The target is a SnoaL-like domain-containing protein from Burkholderiaceae, and the sequence used here may be just one domain of it.

Target sequence: MMTQEEISSAERACCRLVDEYCYAVDDCDADRFVEVFTADAVWDREGHAPLTGHEQLRAFFTGRRTDITTLHLCSNVLVNVLDADSATGRSYVTVFRSEGLAHREGLPPAIPDLVAQYTDDYRRTAHGWRIARRKVSVRFRGKG

The binder is a 64-residue miniprotein.

Starting binder sequence: GAEEEFRITIWALENALADPDGEDARGTLAFAMLAAKKMSKGHKKEVNKVIKEVKKAIKKAANK

Here is the predicted structure of the unmutated complex.
């Protein structure tokens, strides 16, 4: 049985993963991106092929266009610790996105590209808490 | 299973083919090439065929 202190510590660690994911993506940092996930994690964007494991995640991430700049703002983070080694979570993310080189001559408009919901499973590994599964459900898409 | 992985990979490549200038096309190509290495001979042949089409479409889109 977990103590309240252990539950709070697990919650904090999982909330940290939500933020670390956002920075890893926005920093275009493939090593940090895969490290927020368990070795067998599933990254499942609705409408896209699910990716399983660090090898697939890294290949996908490093193969993306290099002229895209993003900023992910995560919010409304709720984590439910199930036991010493597992938790679930949900959060919203507002994503700003700029393509090409337009922002180099001025700032792009502050208009969200999309707003999505993350539905997460977290697992405690020998190296700390990681995302075992992330489902991305787009709820709003910008263009005006 | 193996048949499901094949179908998902083909589906992903077809999406990339439909939007070769999209942000995900190159990453999808990279994922598919990796997945194909682990497939049966027949599935690998079919996936590699679509991979070639996606590579061609990406190159054409980049030259616009």
């Amino acid at each position: 049985m977990m103590t309240q202190e252990e539950i709070s510590s697990a919650e904090r660690a999982c909330c940290r993963l939500v933020d670390e994911y956002c920075y890893a993506v926005d920093d275009c940092d493939a090593d940090r991106f895969v490290e927020v996930f368990t070795a067998d994690a599933v990254w499942d964007r609705e409408g896209h092929a699910p990716l399983t494991g660090h090898e697939q995640l890294r290949a996908f991430f490093t193969g993306r266009r290099t002229d895209i700049t993003t900023l992910h703002l995560c919010s409304n983070v709720l984590v439910n610790v199930l036991d010493a080694d597992s938790a679930t979570g949900r959060s919203y993310v507002t994503v700003f996105r700029s393509e090409g080189l337009a922002h180099r001559e001025g700032l792009p408009p502050a208009i969200p590209d999309l707003v999505a919901q993350y539905t997460d499973d977290y697992r405690r590994t020998a190296h700390g808490w990681r995302i075992a599964r992330r489902k991305v459900s787009v709820r709003f898409r910008g263009k005006g | 299973g193996a048949e499901e992985e094949f179908r998902i990979t083909i589906w992903a490549l077809e999406n990339a083919l439909a939007d070769p200038d999209g942000e995900d096309a190159r990453g999808t190509l990279a994922f598919a090439m990796l997945a194909a290495k682990k497939m049966s001979k027949g599935h690998k042949k079919e996936v590699n065929k679509v991979i070639k089409e996606v590579k061609k479409a990406i190159k054409k889109a980049a030259n616009k």

The site on the target includes a loop from Gly47 to Leu51, a helical face made of Glu55, Gln56, Ala59, Phe60 and Gly63, and a following loop carrying Arg64 and Arg65. Strands contribute Arg45, Ile68, Thr70 and Arg97. The binder meets this surface with two helices and the loop between them.

All structures and effects described here are computed predictions, and none has been checked by experiment. Each trial edits the template, meaning the best design so far, and is compared with it.

## Trial 1: A35M

Ala35, in the binder's second helix, has no consistent contact with the target. With methionine in its place, the design ranks far better. Met35 lies against target Gln56, while binder Ile8 shifts from target Ala49 to Pro50. The longer side chain probably covers surface that alanine cannot reach. A35M enters the template.

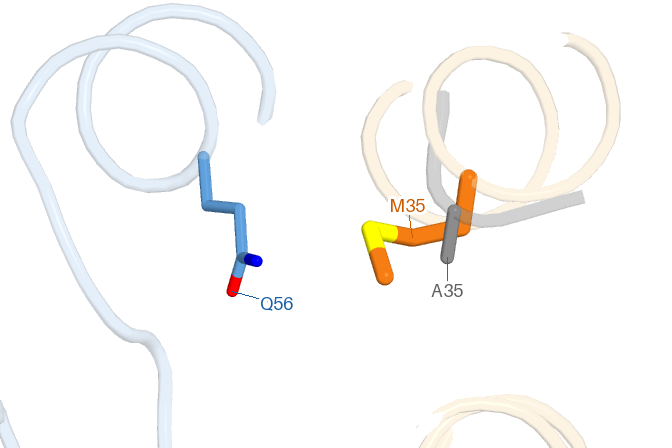
A35M beside target Gln56, with the old side chain in gray, the new one in orange and target residues in blue. These views use one predicted model apiece and draw its polar contacts as dashes; some don't hold up in repeat predictions, and the text doesn't count them.

## Trial 2: G27R

Binder Gly27, in the second helix, forms a backbone-to-backbone hydrogen bond with target Gly63. Arginine here is predicted to be severely damaging, and the edit is dropped. The variant cannot be placed reliably on the target. The backbones come so close here that there is probably no room for a long side chain.

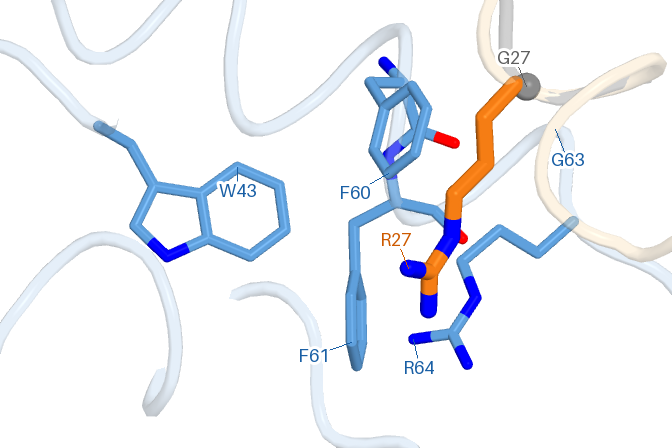
G27R laid onto the template's pose, with target Trp43, Phe60, Phe61, Gly63 and Arg64.

## Trial 3: W11L

Trp11, in the binder's first helix, covers the target loop from Gly47 to Pro50. The leucine variant scores far below the template and is set aside. Leu11 holds no lasting contact with the target. Hydrophobicity alone seems insufficient, and the broad indole ring is probably what spans this loop.

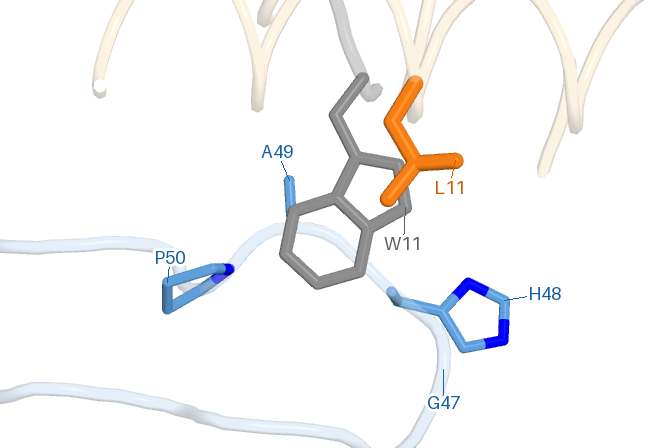
W11L with target Gly47, His48, Ala49 and Pro50.

## Trial 4: E23K

In the binder's loop, Glu23 rests against target Ile68 and Arg97 and forms a salt bridge with the latter. Reversing its charge gives a much poorer predicted binder, so Glu23 stays. Lys23 pairs with target Asp113 and still touches Arg97, but leaves Ile68. The new salt bridge probably cannot offset placing a positive charge among the target's arginines.

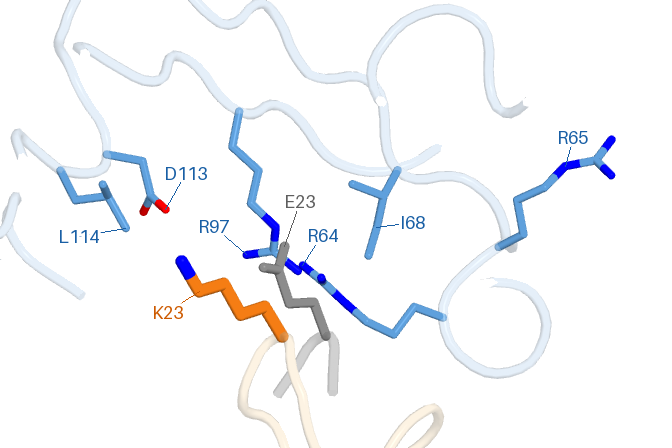
E23K with target Arg64, Arg65, Ile68, Arg97, Asp113 and Leu114.

## Trial 5: D24Y

Asp24, early in the binder's second helix, forms a salt bridge with target Arg45 and touches Phe60. Tyrosine is predicted to impair binding sharply and is not adopted. Its ring meets target Trp43, Arg45, His48 and Phe60, but the salt bridge is gone, as are the backbone hydrogen bonds from binder Asp21 to target Arg65 and from binder Gly27 to target Gly63. A bulky, neutral residue appears to be a poor substitute for a compact acid.

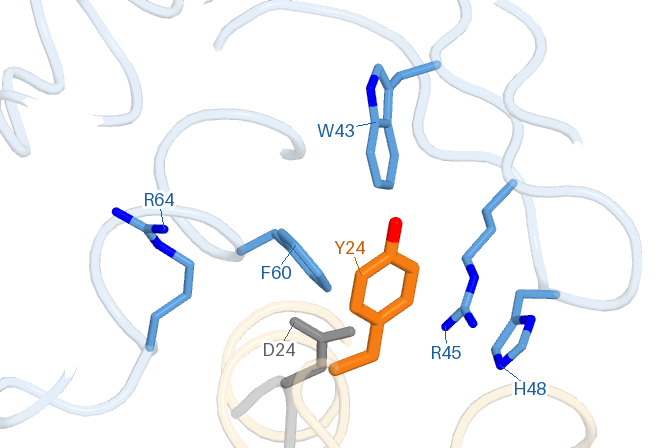
D24Y with target Trp43, Arg45, His48, Phe60 and Arg64.

## Trial 6: K38Y

Further along the second helix, binder Lys38 forms a salt bridge with target Glu55. The design ranks worse with tyrosine, and the template keeps its lysine. Tyr38 offers Glu55 a hydrogen bond instead, and binder Leu34 loses touch with target Ala59. A neutral donor probably suits this carboxylate less well than an opposite charge does.

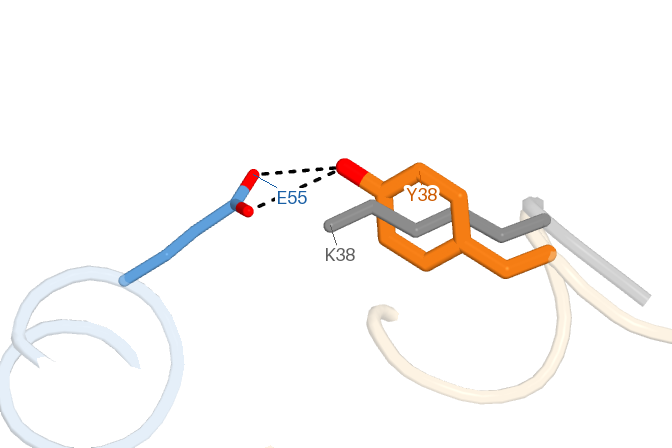
K38Y with target Glu55.

## Trial 7: I8T

Ile8, in the binder's first helix, sits against target Pro50. The threonine variant scores below the template and is discarded. Thr8 only grazes target Ala49. Being smaller and more polar, it likely covers this nonpolar part of the loop less well.

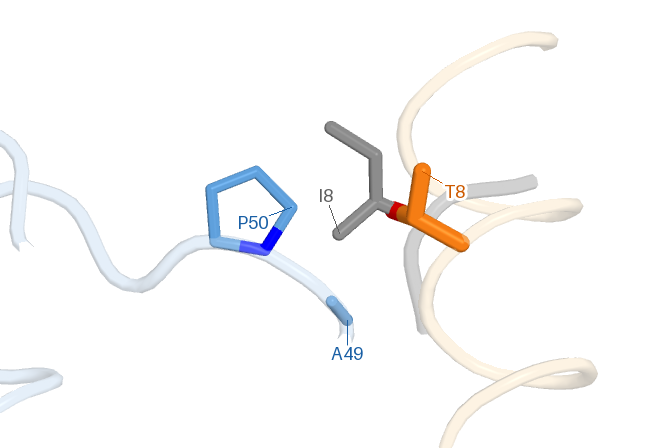
I8T with target Ala49 and Pro50.

## Trial 8: R26D

Binder Arg26, in the second helix, lies alongside target Arg65. Aspartate is predicted to be tolerated, with no gain, so the template is unchanged. Asp26 also touches Arg65, without a salt bridge, which suggests that charge matters little here. The backbone hydrogen bonds of binder Asp21 and Gly27 disappear at no apparent net cost, so their loss is unlikely to explain the D24Y result by itself.

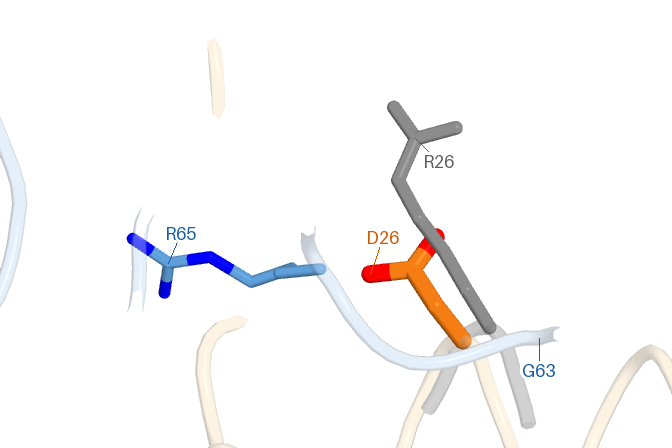
R26D with target Gly63 and Arg65.

## Trial 9: E23V

Valine replaces binder Glu23, the loop residue that touches target Ile68 and pairs with Arg97. The variant ranks level with the template and is not carried forward. Val23 contacts both residues without a salt bridge, and the same two backbone hydrogen bonds lapse. Taken with E23K, this suggests that a negative charge is optional here, while a positive charge or the loss of the Ile68 contact is costly.

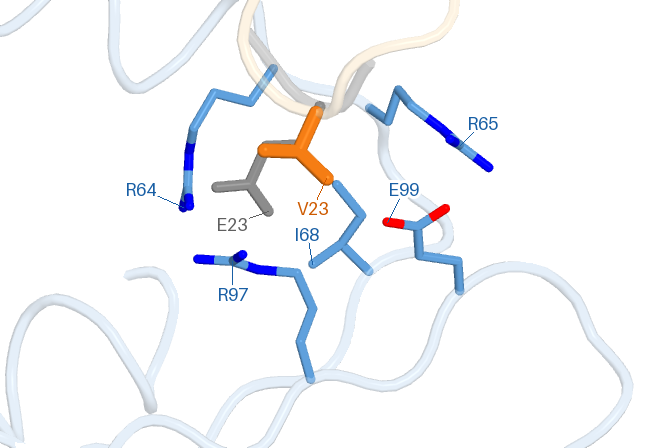
E23V with target Arg64, Arg65, Ile68, Arg97 and Glu99.

## Trial 10: D24E

This edit adds one methylene to binder Asp24, which pairs with target Arg45 and touches Phe60. The result is a poorer predicted binder, and aspartate remains. Glu24 keeps both interactions, so its own contacts do not explain the drop. Binder Leu34 does lose target Ala59, hinting that the extra length nudges the helix. Both substitutions at this position are consistent with a tight space that suits a short acid.

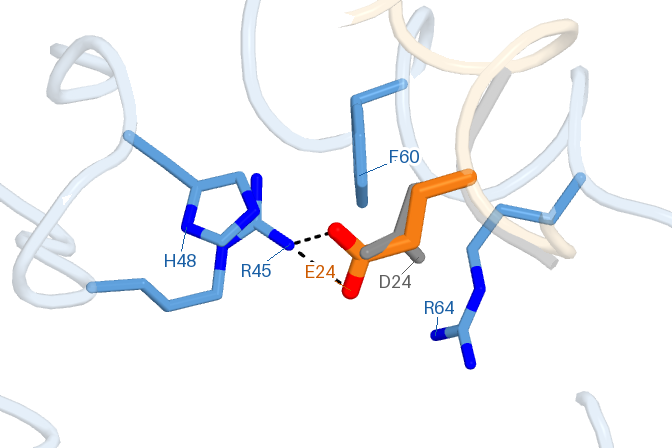
D24E with target Arg45, His48, Phe60 and Arg64.

## Trial 11: G22I

Gly22, in the binder's loop, only brushes target Arg65. Isoleucine leaves predicted binding about the same and is not retained. Ile22 finds no regular partner on the target. Binder Asp21 gains a salt bridge with target Arg97, while the two backbone hydrogen bonds and the contact between binder Ile8 and target Pro50 are lost. These shifts may cancel out, or each may matter little.

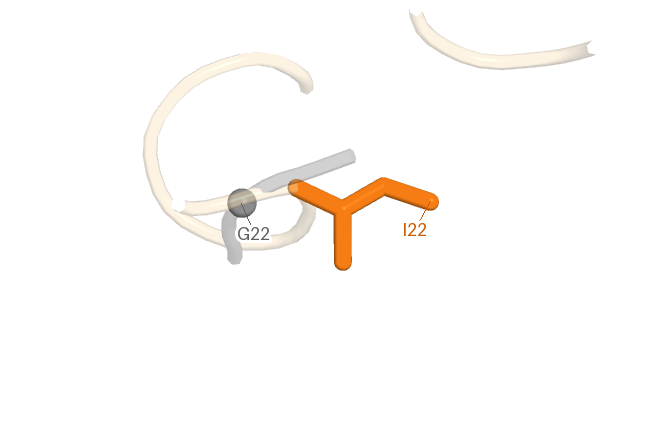
G22I, with no target residue near enough to be drawn.

## Trial 12: G27L

Leucine takes the place of binder Gly27, whose backbone hydrogen-bonds to that of target Gly63. The design ranks far worse, and glycine stays. As with arginine, no dependable bound arrangement emerges. Since a charged and a nonpolar side chain have the same effect, bulk is the likely cause.

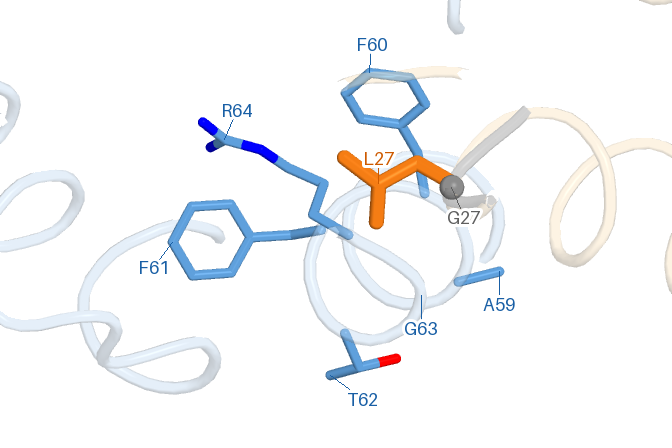
G27L laid onto the template's pose, with target Ala59, Phe60, Phe61, Thr62, Gly63 and Arg64.

## Trial 13: N15L

Asn15, one turn from Trp11 in the binder's first helix, hydrogen-bonds to the backbone of target Gly47. Leucine is predicted to improve binding, and N15L joins A35M in the template. Leu15 gives up the hydrogen bond and settles against target His48. Extending the nonpolar surface beside Trp11 is probably worth more than a polar bond that must compete with water.

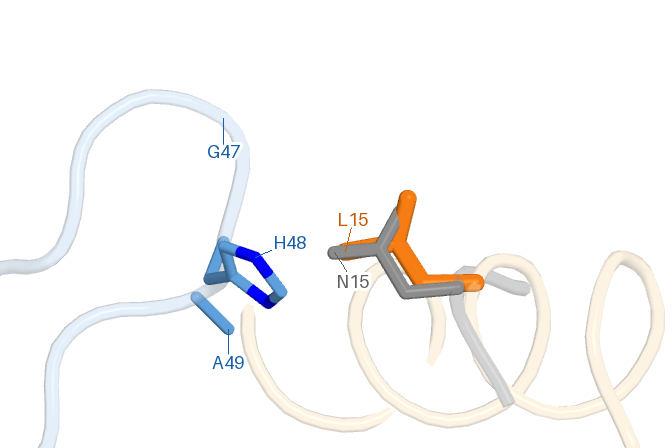
N15L with target Gly47, His48 and Ala49.

## Trial 14: T28Y

Binder Thr28, in the second helix, makes only glancing contact with target Phe60. With tyrosine, the design scores far above the template, and T28Y is carried forward. Tyr28 lies against Phe60 and hydrogen-bonds to target Arg45 and His48. Contacts also appear between binder Trp11 and target Pro50, and between binder Leu15 and target Ala49. The ring likely fills space that threonine leaves open while bringing its hydroxyl within reach of polar partners.

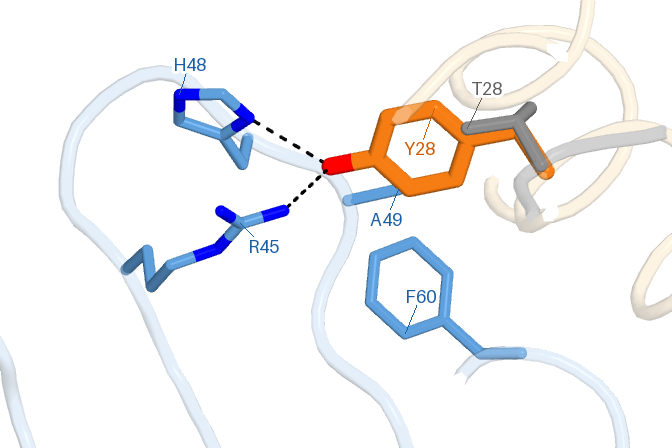
T28Y with target Arg45, His48, Ala49 and Phe60.

## Trial 15: A12G

Ala12, in the binder's first helix, is in marginal contact with target Ala49. Glycine is predicted to be tolerated but brings no advantage, so alanine stays. Gly12 is just as marginal, although binder Tyr28 now touches Ala49 and hydrogen-bonds to its backbone. The methyl group seems to contribute little, or its loss is balanced by those new contacts.

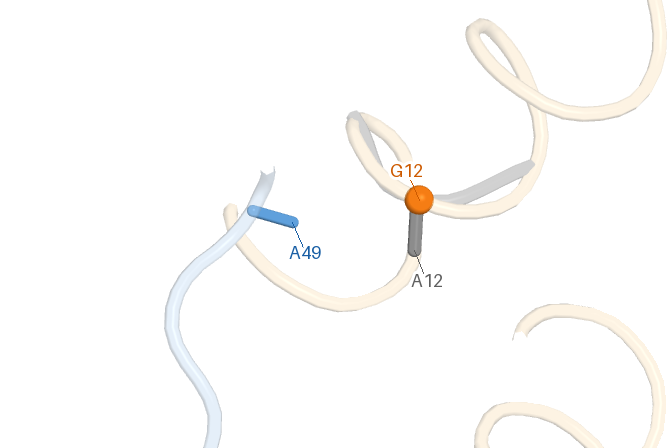
A12G with target Ala49.

## Trial 16: G27R

Arginine is tried again at binder Gly27, which in the current template lightly touches target Ala59, Phe60, Gly63 and Arg64. The edit is predicted to be highly damaging and is dropped. Once more, the binder's position on the target is uncertain. Gains elsewhere do not appear to relieve the crowding here.

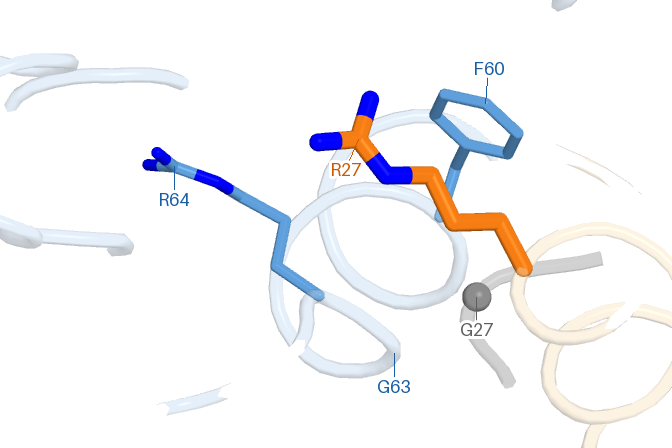
G27R with target Phe60, Gly63 and Arg64.

## Trial 17: M35Q

Binder Met35, which lies against target Gln56, becomes glutamine. The two designs rank about equally, and methionine is kept. Gln35 makes the same contact. Since a polar side chain of similar length does as well, the earlier gain over alanine probably comes from reach more than from hydrophobicity.

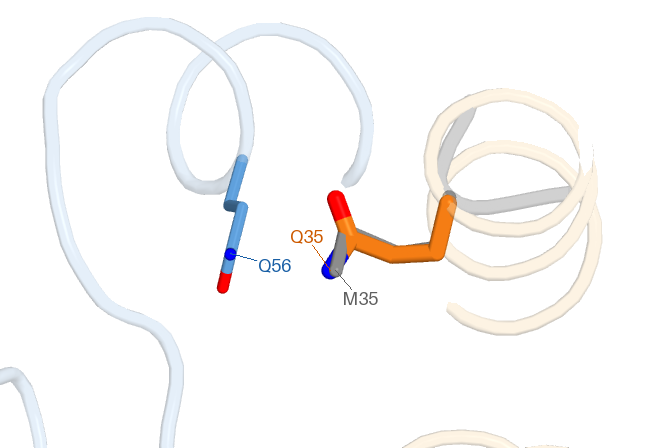
M35Q with target Gln56.

## The resulting design

The best design is N15L+T28Y+A35M. It ranks far better than the starting binder, and its interface is predicted with confidence.

Final binder sequence: GAEEEFRITIWALELALADPDGEDARGYLAFAMLMAKKMSKGHKKEVNKVIKEVKKAIKKAANK

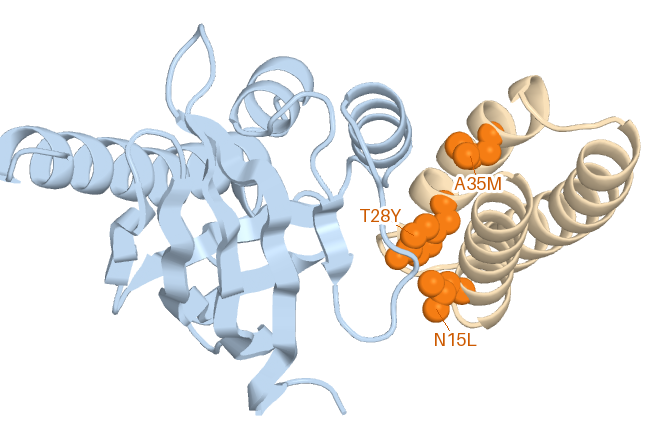
The final complex, with the target in pale blue, the binder in pale orange and the side chains that differ from the start as orange spheres.

## What the target wants

Over the target's Gly47 to Pro50 loop, the predictions favor a nonpolar patch on the binder's first helix: isoleucine at 8, a broad tryptophan ring at 11 and leucine at 15. Smaller replacements at 8 or 11 are predicted to weaken binding.

Near target Arg45 and Phe60, they favor a short acid at binder position 24 and a tyrosine at 28 that combines ring contact with hydrogen bonding. Along the target's helix, they favor glycine at binder position 27, a side chain at 35 long enough to reach target Gln56, and a positive charge at 38 opposite target Glu55. Binder Phe31 and Leu34 also contact this helix, but their importance is untested.

Binder position 23 accepts glutamate or valine against target Ile68 and Arg97, and positions 12, 22 and 26 each tolerate the one substitution tried. The predictions argue against a bulky side chain at 27, a larger residue at 24 and a positive charge at 23.